Engineer: The target is a Barwin domain-containing protein from Xylariomycetidae, with this sequence: MLRPLFLTAAFATLGFGLPAIDKGPVGMDPTKAFNGWMTWYDKEGGLGIKPGACGEINYKNQKIVALNKYQFAELSNSANPNNAAVCHKKIRIKHEGRETDAEVTDQCDGCGYGDIDGTQAVFNELVGGLGAGNVSVTWSFK

The starting minibinder is: QRKHYYKSPKISFKQAVKFLIEMMKHALDDDDDDDDDEFEENAKELVDYAIENDPENVEKKKKVGKIIILEYKIKKLLKQ

Computed backbone of the complex, before any changes:
């Protein structure tokens, strides 16, 4: 009675179906989770002053992250980083039962693989303050 | 706390002027009263960065930056 053969056949057909096709650009599979450190950055990192890797100036009240240089390079499909496929893609970030969404708009050269560097807006929402400075997160593309 | 290290993309001075205007609009929309000195400092830094990447006519480019900073100060006064 549980799980009739029709559901199995429909699931096998839908294995080639529309939900699996719409996983986003190459290398941004939303079912793949990454573990890393999340930090926050400010004006000393160019925030609010100079354009980020995606070619626009970012501000501390925006929910954006700088993606570590390894994944930024891995997920770019263009010689111009302003047009990188990862630019403006949304991620979901999880920390100790809280979650928030942010947009990739910058690159963090001092980060390790899986790490992200967020604005104060992102860090405050997940952590409830800036004092921790560095927290463990799990994140994925949406 | 890990420091963010990234070299910003090179920009032309024409692009820098567009960013200065956007930065001014952002600063004028922010209700934080500390913005006056911050905008001027940030605008000067962006101009210097653009000149570094596009180093001709330095004094004219600095004058354009000063005009935009003055426009900000005037608009800020008119909002008070």
């Amino acid at each position: 009675m549980l799980r009739p053969l029709f559901l199995t056949a429909a699931f096998a057909t839908l294995g080639f179906g529309l939900p699996a096709i719409d996983k986003g650009p190459v290398g941004m599979d939303p079912t793949k989770a990454f573990n890393g450190w999340m930090t926050w950055y400010d004006k000393e990192g160019g925030l609010g002053i100079k354009p980020g890797a995606c070619g626009e100036i970012n501000y501390k009240n925006q929910k954006i992250v700088a993606l570590n240089k390894y994944q930024f390079a891995e997920l770019s499909n263009s010689a111009n980083p302003n047009n990188a496929a990862v630019c403006h893609k949304k991620i979901r970030i999880k920390h100790e039962g809280r979650e928030t969404d942010a947009e990739v708009t910058d690159q963090c050269d001092g980060c390790g693989y899986g790490d992200i560097d967020g604005t104060q807006a992102v860090f405050n929402e997940l952590v409830g303050g800036l004092g921790a400075g560095n927290v463990s997160v799990t994140w994925s593309f949406k | 706390q890990r420091k963010h290290y990234y070299k910003s993309p090179k920009i032309s001075f024409k692009q820098a002027v567009k960013f200065l205007i956007e930065m001014m609009k952002h600063a004028l929309d922010d209700d934080d009263d500390d913005d006056d000195d911050e905008f001027e400092e940030n605008a000067k830094e962006l101009v210097d960065y653009a000149i570094e990447n596009d180093p001709e006519n330095v004094e004219k480019k600095k004058k354009v930056g000063k005009i935009i900073i003055l426009e900000y100060k005037i608009k800020k006064l008119l909002k008070q």

Analyst: All structures and binding changes here are computed, not measured, reflecting a structure prediction model's view of each variant's interface.

Engineer: The first variant takes binder loop residue Ser8 to Tyr. The serine rests against target Lys50 and hydrogen-bonds to the backbone of Pro51. What happens?

Analyst: The predicted effect is negative. The model cannot place this binder confidently, so there are no reliable contacts to explain why. Ser8 stays.

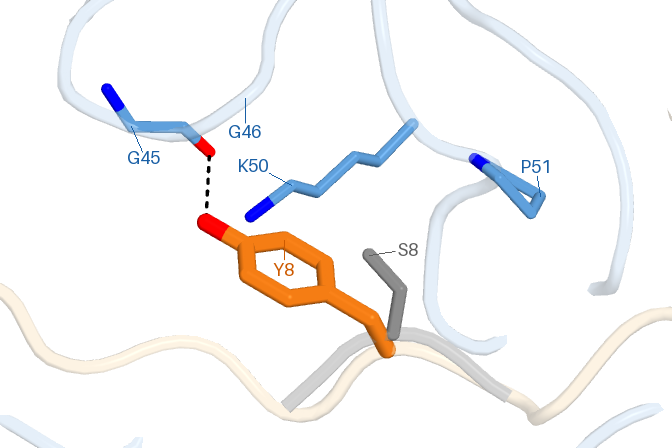
Ser8 to Tyr near target Gly45, Lys50 and Pro51, with the old side chain gray, the new one orange and target residues blue. The close-ups each come from a single predicted structure, whose polar contacts are dashed; the description keeps to bonds found in a majority of the models.

Engineer: What about Tyr49 to Gln, in the binder's second helix? The tyrosine lies against target Lys50.

Analyst: It is a far poorer predicted binder, again with an uncertain placement. An aromatic ring offers a broad surface for lysine's long side chain, which glutamine probably cannot match.

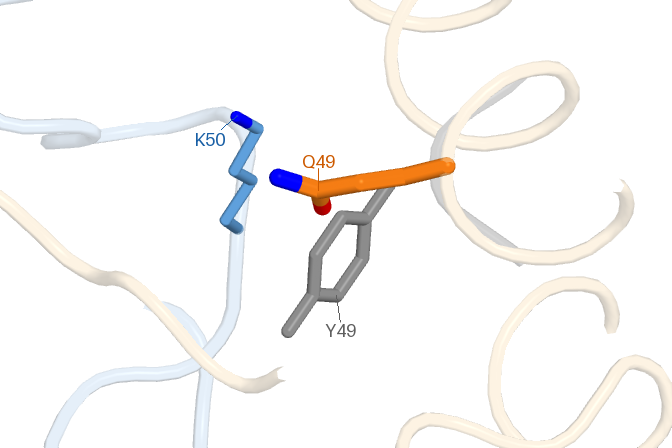
Tyr49 to Gln beside target Lys50, with the variant laid onto the earlier design's pose.

Engineer: And His4 to Glu? This binder loop histidine touches target Tyr41, Gly45 and Cys108.

Analyst: The modelled interface improves, making this the best design so far. Glu4 lies against target Asp109 and forms a main-chain hydrogen bond with Gly110. Binder Arg2 gains contacts with target Trp37, Cys108 and Asp115, while binder Pro9 and Met23 lose some. With one acid beside another, the benefit probably comes from repositioning the loop rather than from charge.

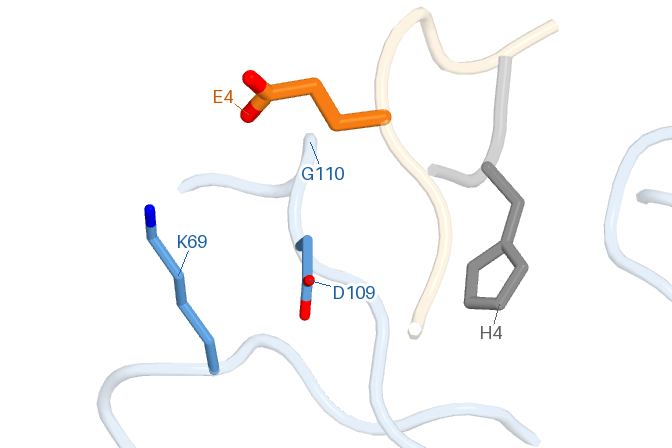
His4 to Glu near target Asp109 and Gly110, with the old binder laid onto the new pose.

Engineer: Next come Glu4 to Lys, Tyr6 to His and Leu46 to His together. Glu4 has those Asp109 and Gly110 contacts, loop residue Tyr6 touches target Gly52, Ala53 and Gln107, and Leu46 in the second helix only grazes target Ile49 and Ile57.

Analyst: The combination is predicted to boost binding, and all three carry forward. The pose shifts. Lys4 touches target Gly110, while His6 settles among Tyr41, Gly45, Asp106 and Cys108 and hydrogen-bonds to Asp117. His46 packs against target Ile49 and bonds to its backbone. Binder Arg2 loses contacts, but Tyr5 forms a main-chain hydrogen bond with target Asp109, as binder Lys7 does with Ala53 and Gln107. This network plausibly helps, though the variant cannot apportion the credit.

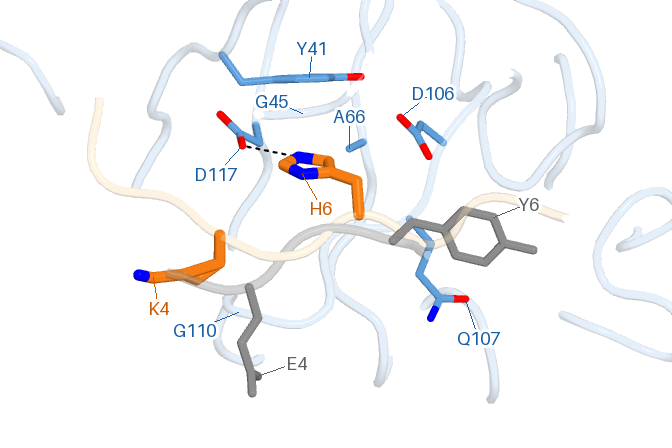
Tyr6 to His and Glu4 to Lys, with target Tyr41, Asp106, Gly110 and Asp117.

Engineer: What of His6 to Phe with Tyr49 to Glu? His6 holds the Asp117 hydrogen bond, and Tyr49 still lies along target Lys50.

Analyst: By the model, this is much less likely to bind, and no dependable pose emerges. Phenylalanine cannot make histidine's hydrogen bond, and glutamate lacks tyrosine's ring, despite a charge that might suit lysine. Either loss could be responsible.

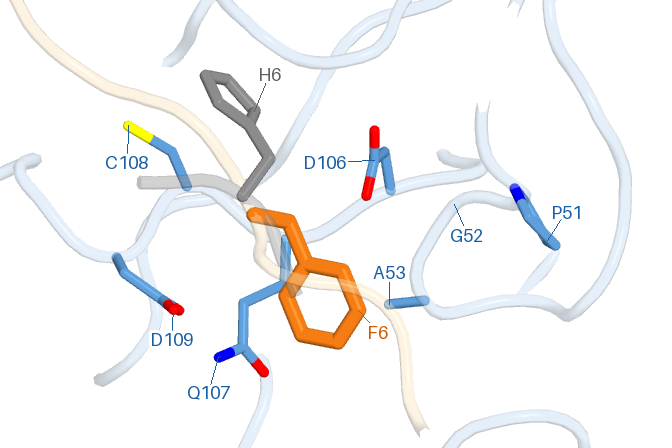
His6 to Phe, with target Asp106, Gln107 and Cys108.

Engineer: How about Glu22 to Trp, in the binder's first helix? The glutamate just brushes target Tyr59.

Analyst: The modelled interface deteriorates. Tryptophan hardly reaches Tyr59 either, so its bulk apparently adds little. Binder Glu45 gains a salt bridge to target Lys43, while both binder histidines at positions 6 and 46 lose some packing. The contacts give no clear cause.

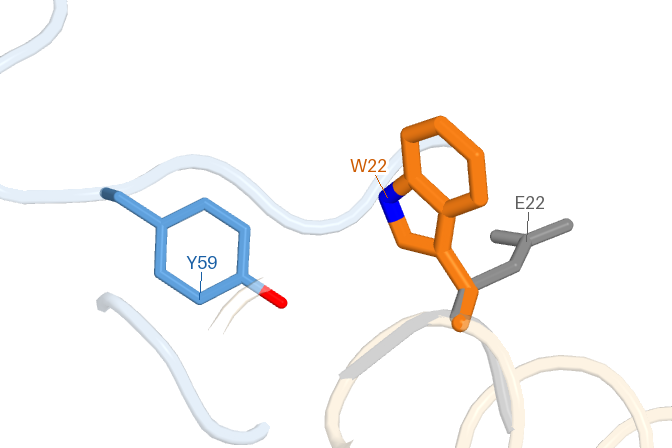
Glu22 to Trp near target Tyr59.

Engineer: Then Phe19 to Val with Tyr49 to Ile? Phe19, in the first helix, covers target Pro51 and Ile57, and Tyr49 meets Lys50.

Analyst: The predicted effect is strongly negative. Both new residues keep those partners, though binder Ile11 loses target Pro51. Smaller, branched side chains may cover these surfaces less well than rings, but the two replacements cannot be separated.

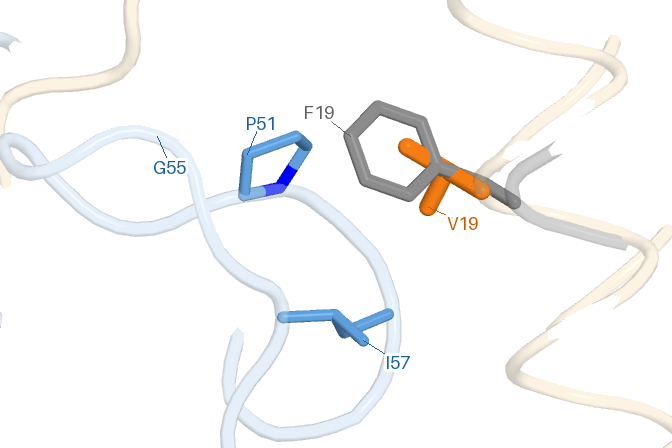
Phe19 to Val, with target Pro51, Gly55 and Ile57.

Engineer: What does Ser8 to Tyr do in the best design so far? The serine still contacts target Lys50 and the Pro51 backbone.

Analyst: Predicted binding is essentially unchanged, and Ser8 stays. Tyrosine trades the Pro51 bond for one to the backbone of target Gly45, and touches Gly45, Gly46 and Lys50. Binder Lys7 loses its bond to target Ala53, so gains and losses may cancel. The same replacement hurt the starting design, so its effect depends on context.

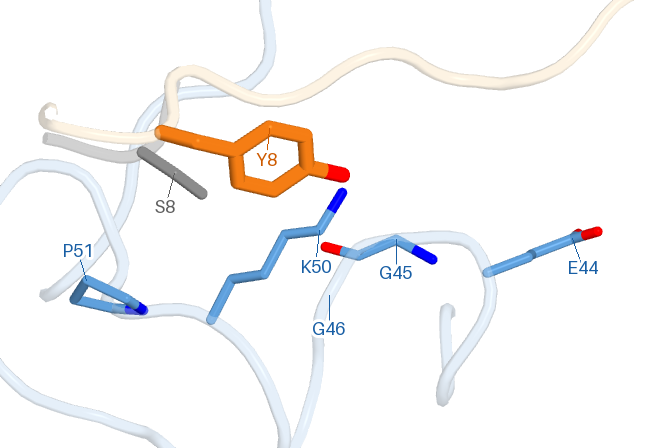
Ser8 to Tyr, with target Gly45, Gly46, Lys50 and Pro51.

Engineer: And Glu38 to Asp? This second-helix glutamate forms a salt bridge with target Lys60.

Analyst: The model sees little difference, and Glu38 is kept. The shorter aspartate has no lasting target contact, which suggests that the bridge contributes little.

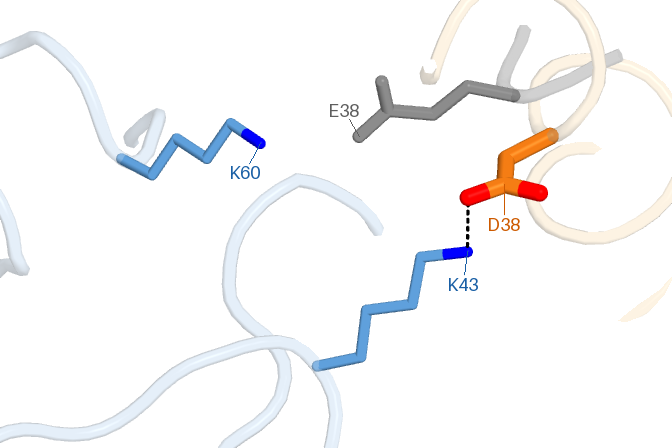
Glu38 to Asp near target Lys43 and Lys60.

Engineer: What about Lys7 to Arg? The lysine touches target Gln107, and its main chain bonds to Ala53 and Gln107.

Analyst: The predicted effect is neutral, so Lys7 remains. Arginine preserves those bonds, packs more widely and adds a salt bridge to target Asp109. The main chain probably does the useful work here.

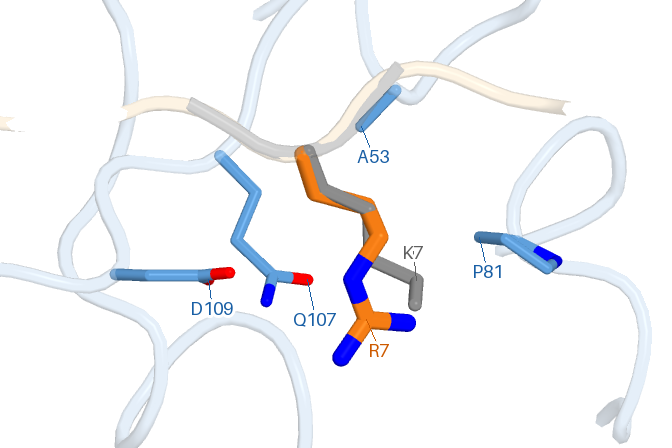
Lys7 to Arg, with target Ala53, Gln107 and Asp109.

Engineer: Now Ser8 to Asn with His46 to Met. Ser8 contacts target Lys50 and Pro51, while His46 rests on Ile49 and bonds to its backbone.

Analyst: That is a poorer predicted binder. Asn8 retains serine's contacts, but Met46 only skims the target around Ile49 and loses the hydrogen bond. Position 46 is the likelier cause, though it is not isolated.

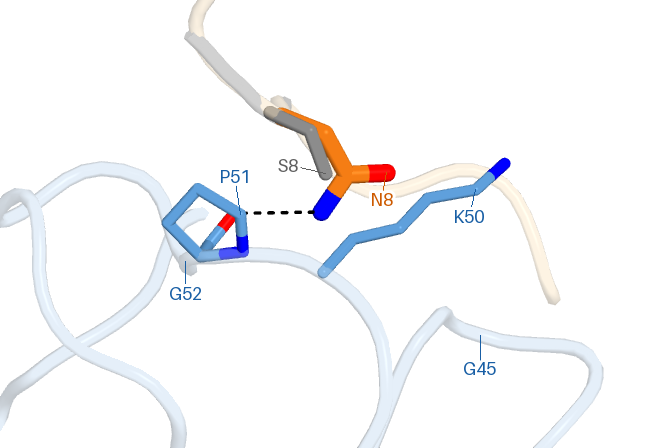
Ser8 to Asn, with target Lys50 and Pro51.

Engineer: How do Gln1 to Phe, Phe19 to Tyr and Met23 to Leu fare? Gln1 has no stable target contact. In the first helix, Phe19 covers target Pro51 and Ile57, and Met23 touches Ile57.

Analyst: Together they are predicted to diminish binding. Phe1 finds no steady partner, Tyr19 adds a hydrogen bond to the backbone of target Gly55, and Leu23 reaches Gly48 and Tyr59 as well as Ile57. Those added contacts do not explain the decline.

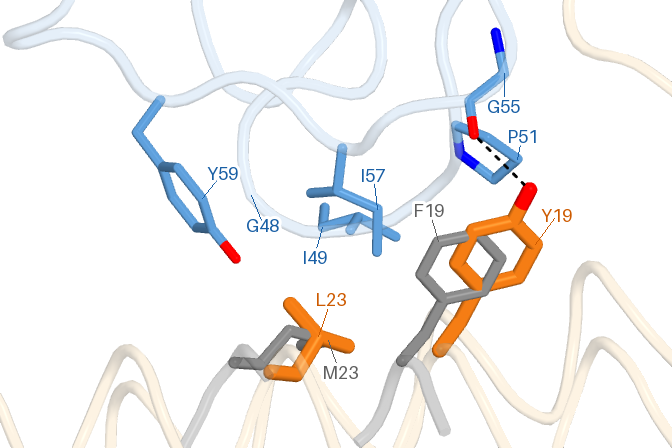
Phe19 to Tyr and Met23 to Leu, with target Pro51, Gly55, Ile57 and Tyr59.

Engineer: And Ser8 to Trp, His26 to Lys and Glu45 to Tyr? Ser8 meets target Lys50 and Pro51, first-helix His26 touches Tyr59, and second-helix Glu45 touches Ile49.

Analyst: The model rates this as less likely to bind. Lys26 and Tyr45 keep the same partners. Trp8 bonds to the backbone of target Gly45 in place of Pro51, and the packing of binder His6 and His46 changes. Tyrosine at position 8 did much the same without a penalty, so the cause is unclear.

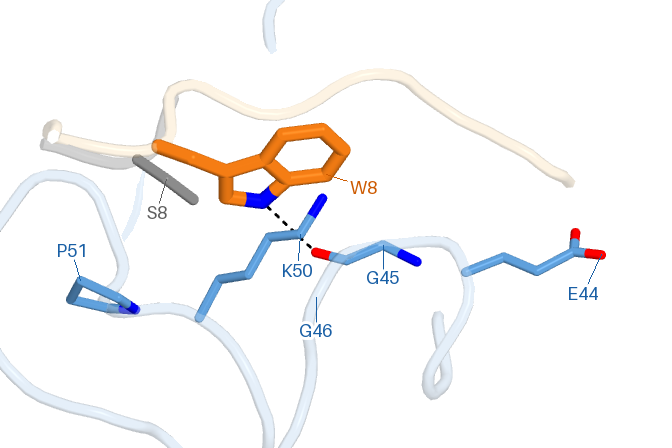
Ser8 to Trp, with target Gly45, Gly46 and Lys50.

Engineer: What about His6 to Thr alone? The histidine sits among target Tyr41, Gly45, Asp106 and Cys108, bonded to Asp117.

Analyst: The modelled interface gets worse. Threonine makes only glancing contact with target Gln107, and binder Lys7 and Ser8 lose their bonds to target Ala53 and Pro51. Histidine seems to anchor the loop by both filling this site and hydrogen-bonding within it.

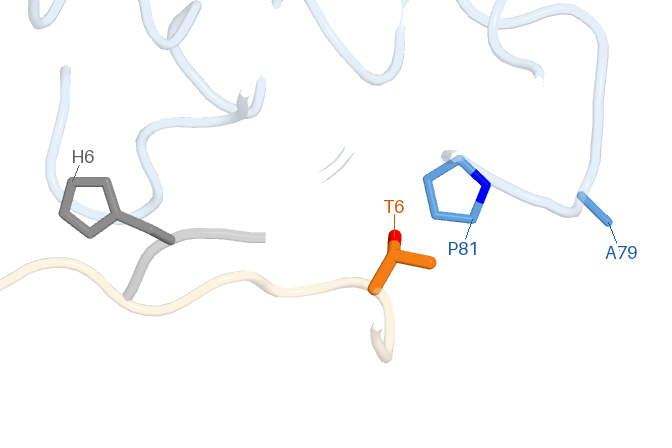
His6 to Thr near target Ala79 and Pro81, with the old binder laid onto the new pose.

Engineer: Next are Phe19 to His, Glu38 to Leu and Glu45 to Asp. Phe19 covers target Pro51 and Ile57, Glu38 pairs with Lys60, and Glu45 touches Ile49.

Analyst: Predicted binding drops sharply. His19 keeps its partners and bonds to the backbone of target Gly55, Leu38 loses the bridge and barely reaches Lys43, and Asp45 stays on Ile49. A polar ring may suit the nonpolar Pro51 and Ile57 patch poorly, but the other replacements could contribute.

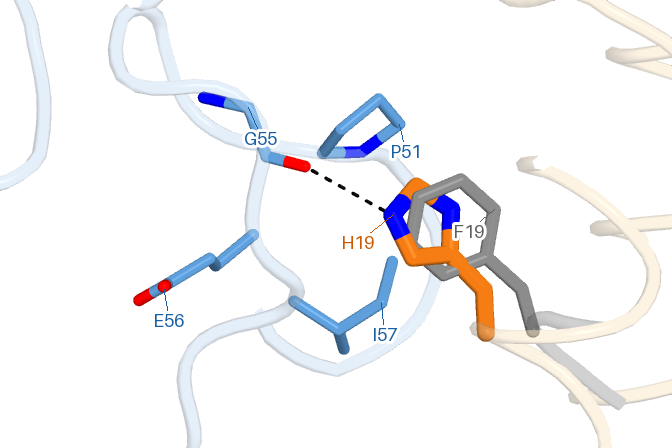
Phe19 to His, with target Pro51, Gly55 and Ile57.

Engineer: And His46 to Leu by itself, restoring the starting residue? The histidine packs against target Ile49 and bonds to its backbone.

Analyst: The predicted effect is negative. Leucine only grazes Ile49 and Ile57, and binder Lys7 loses its bond to target Ala53. This isolates a benefit of His46, probably a backbone hydrogen bond that neither leucine nor methionine supplies.

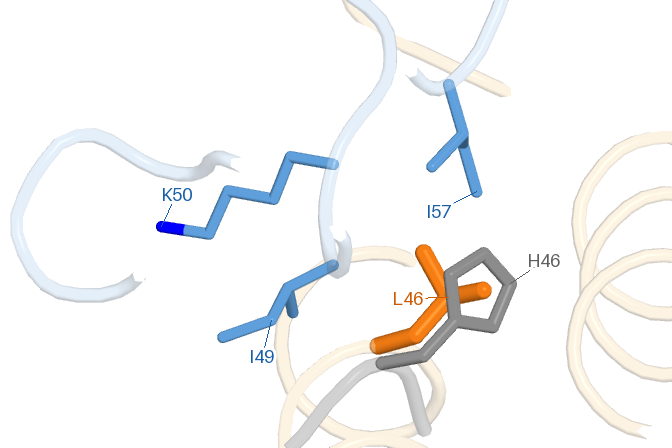
His46 to Leu, with target Ile49, Lys50 and Ile57.

Engineer: What of Glu38 to Leu, Glu41 to Arg and His46 to Met, all in the second helix? The glutamates pair with target Lys60 and Lys43 respectively, and His46 bonds to Ile49.

Analyst: This is a much poorer predicted binder. Both salt bridges and the hydrogen bond disappear, and Arg41 puts a positive charge close to target Lys43. Binder Ile11, Met23 and Asn42 also lose packing. Repulsion may compound the lost bonds, though no single replacement can be blamed.

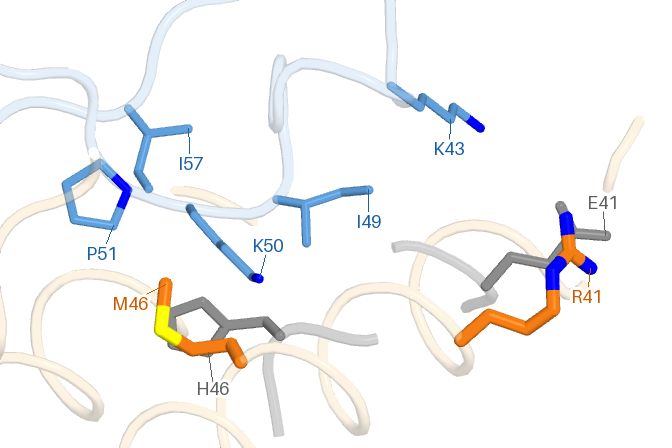
His46 to Met and Glu41 to Arg, with target Lys43 and Ile49.

Engineer: And Tyr5 to Pro with Asp30 to Asn? Tyr5, in the loop, has a main-chain bond to target Asp109, while Asp30 in the first helix has no steady partner.

Analyst: The pair is predicted to boost binding, and both are kept. Pro5 has main-chain bonds with target Asp109 and Gly110, and Asn30 hydrogen-bonds to Asn61. Proline may hold the loop in a suitable shape, and asparagine may extend the helix's contact, but their shares are unknown.

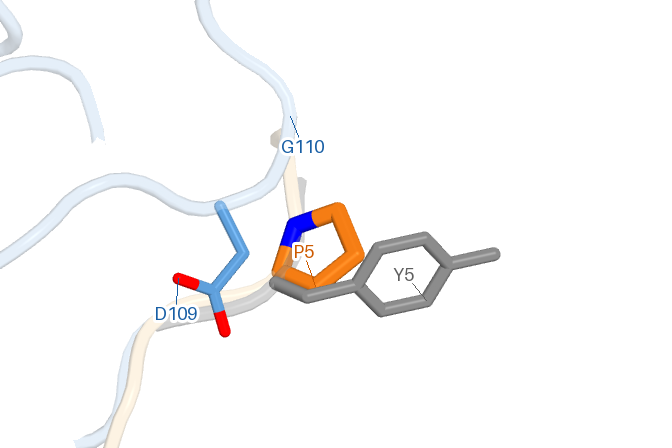
Tyr5 to Pro, with target Asp109 and Gly110.

Engineer: Which design is best overall, and what does this target want?

Analyst: That last variant, a far better predicted binder than the start, with a confidently modelled interface. It carries His4 to Lys, Tyr5 to Pro, Tyr6 to His, Asp30 to Asn and Leu46 to His: QRKKPHKSPKISFKQAVKFLIEMMKHALDNDDDDDDDEFEENAKEHVDYAIENDPENVEKKKKVGKIIILEYKIKKLLKQ

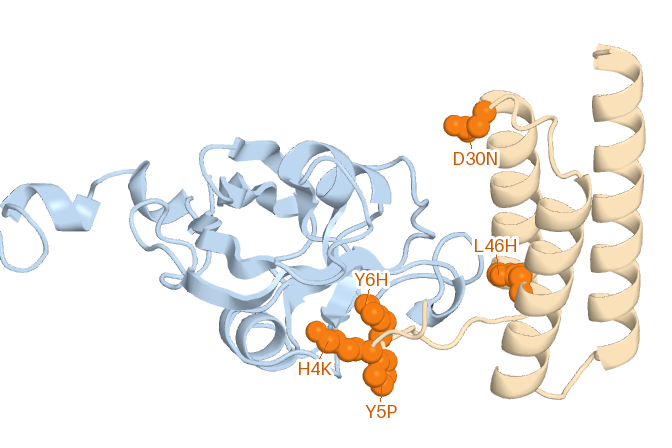
The final complex, with the target pale blue, the binder pale orange and side chains that differ from the start as orange spheres.

Analyst: The predictions favor a binder loop whose main chain, at positions 5 and 7, pairs with target Ala53, Gln107, Asp109 and Gly110, with a histidine at position 6 packing against target Tyr41 and bonding to Asp117. Binder position 7 accepts lysine or arginine, and position 8 serine or, in the right context, tyrosine.

On the helices, they favor histidine at binder position 46 for the backbone of target Ile49, and tyrosine at binder position 49 along target Lys50. Less certainly, since these were changed only in combinations, they favor binder Phe19 over target Pro51 and Ile57, binder Glu41 facing target Lys43, and binder Asn30 beside target Asn61.

The model argues against removing the ring at binder position 49, shrinking His6, making position 46 nonpolar, adding bulk at position 22 and, tentatively, placing positive charge near target Lys43. Extra salt bridges or contacts alone are not enough to improve predicted binding.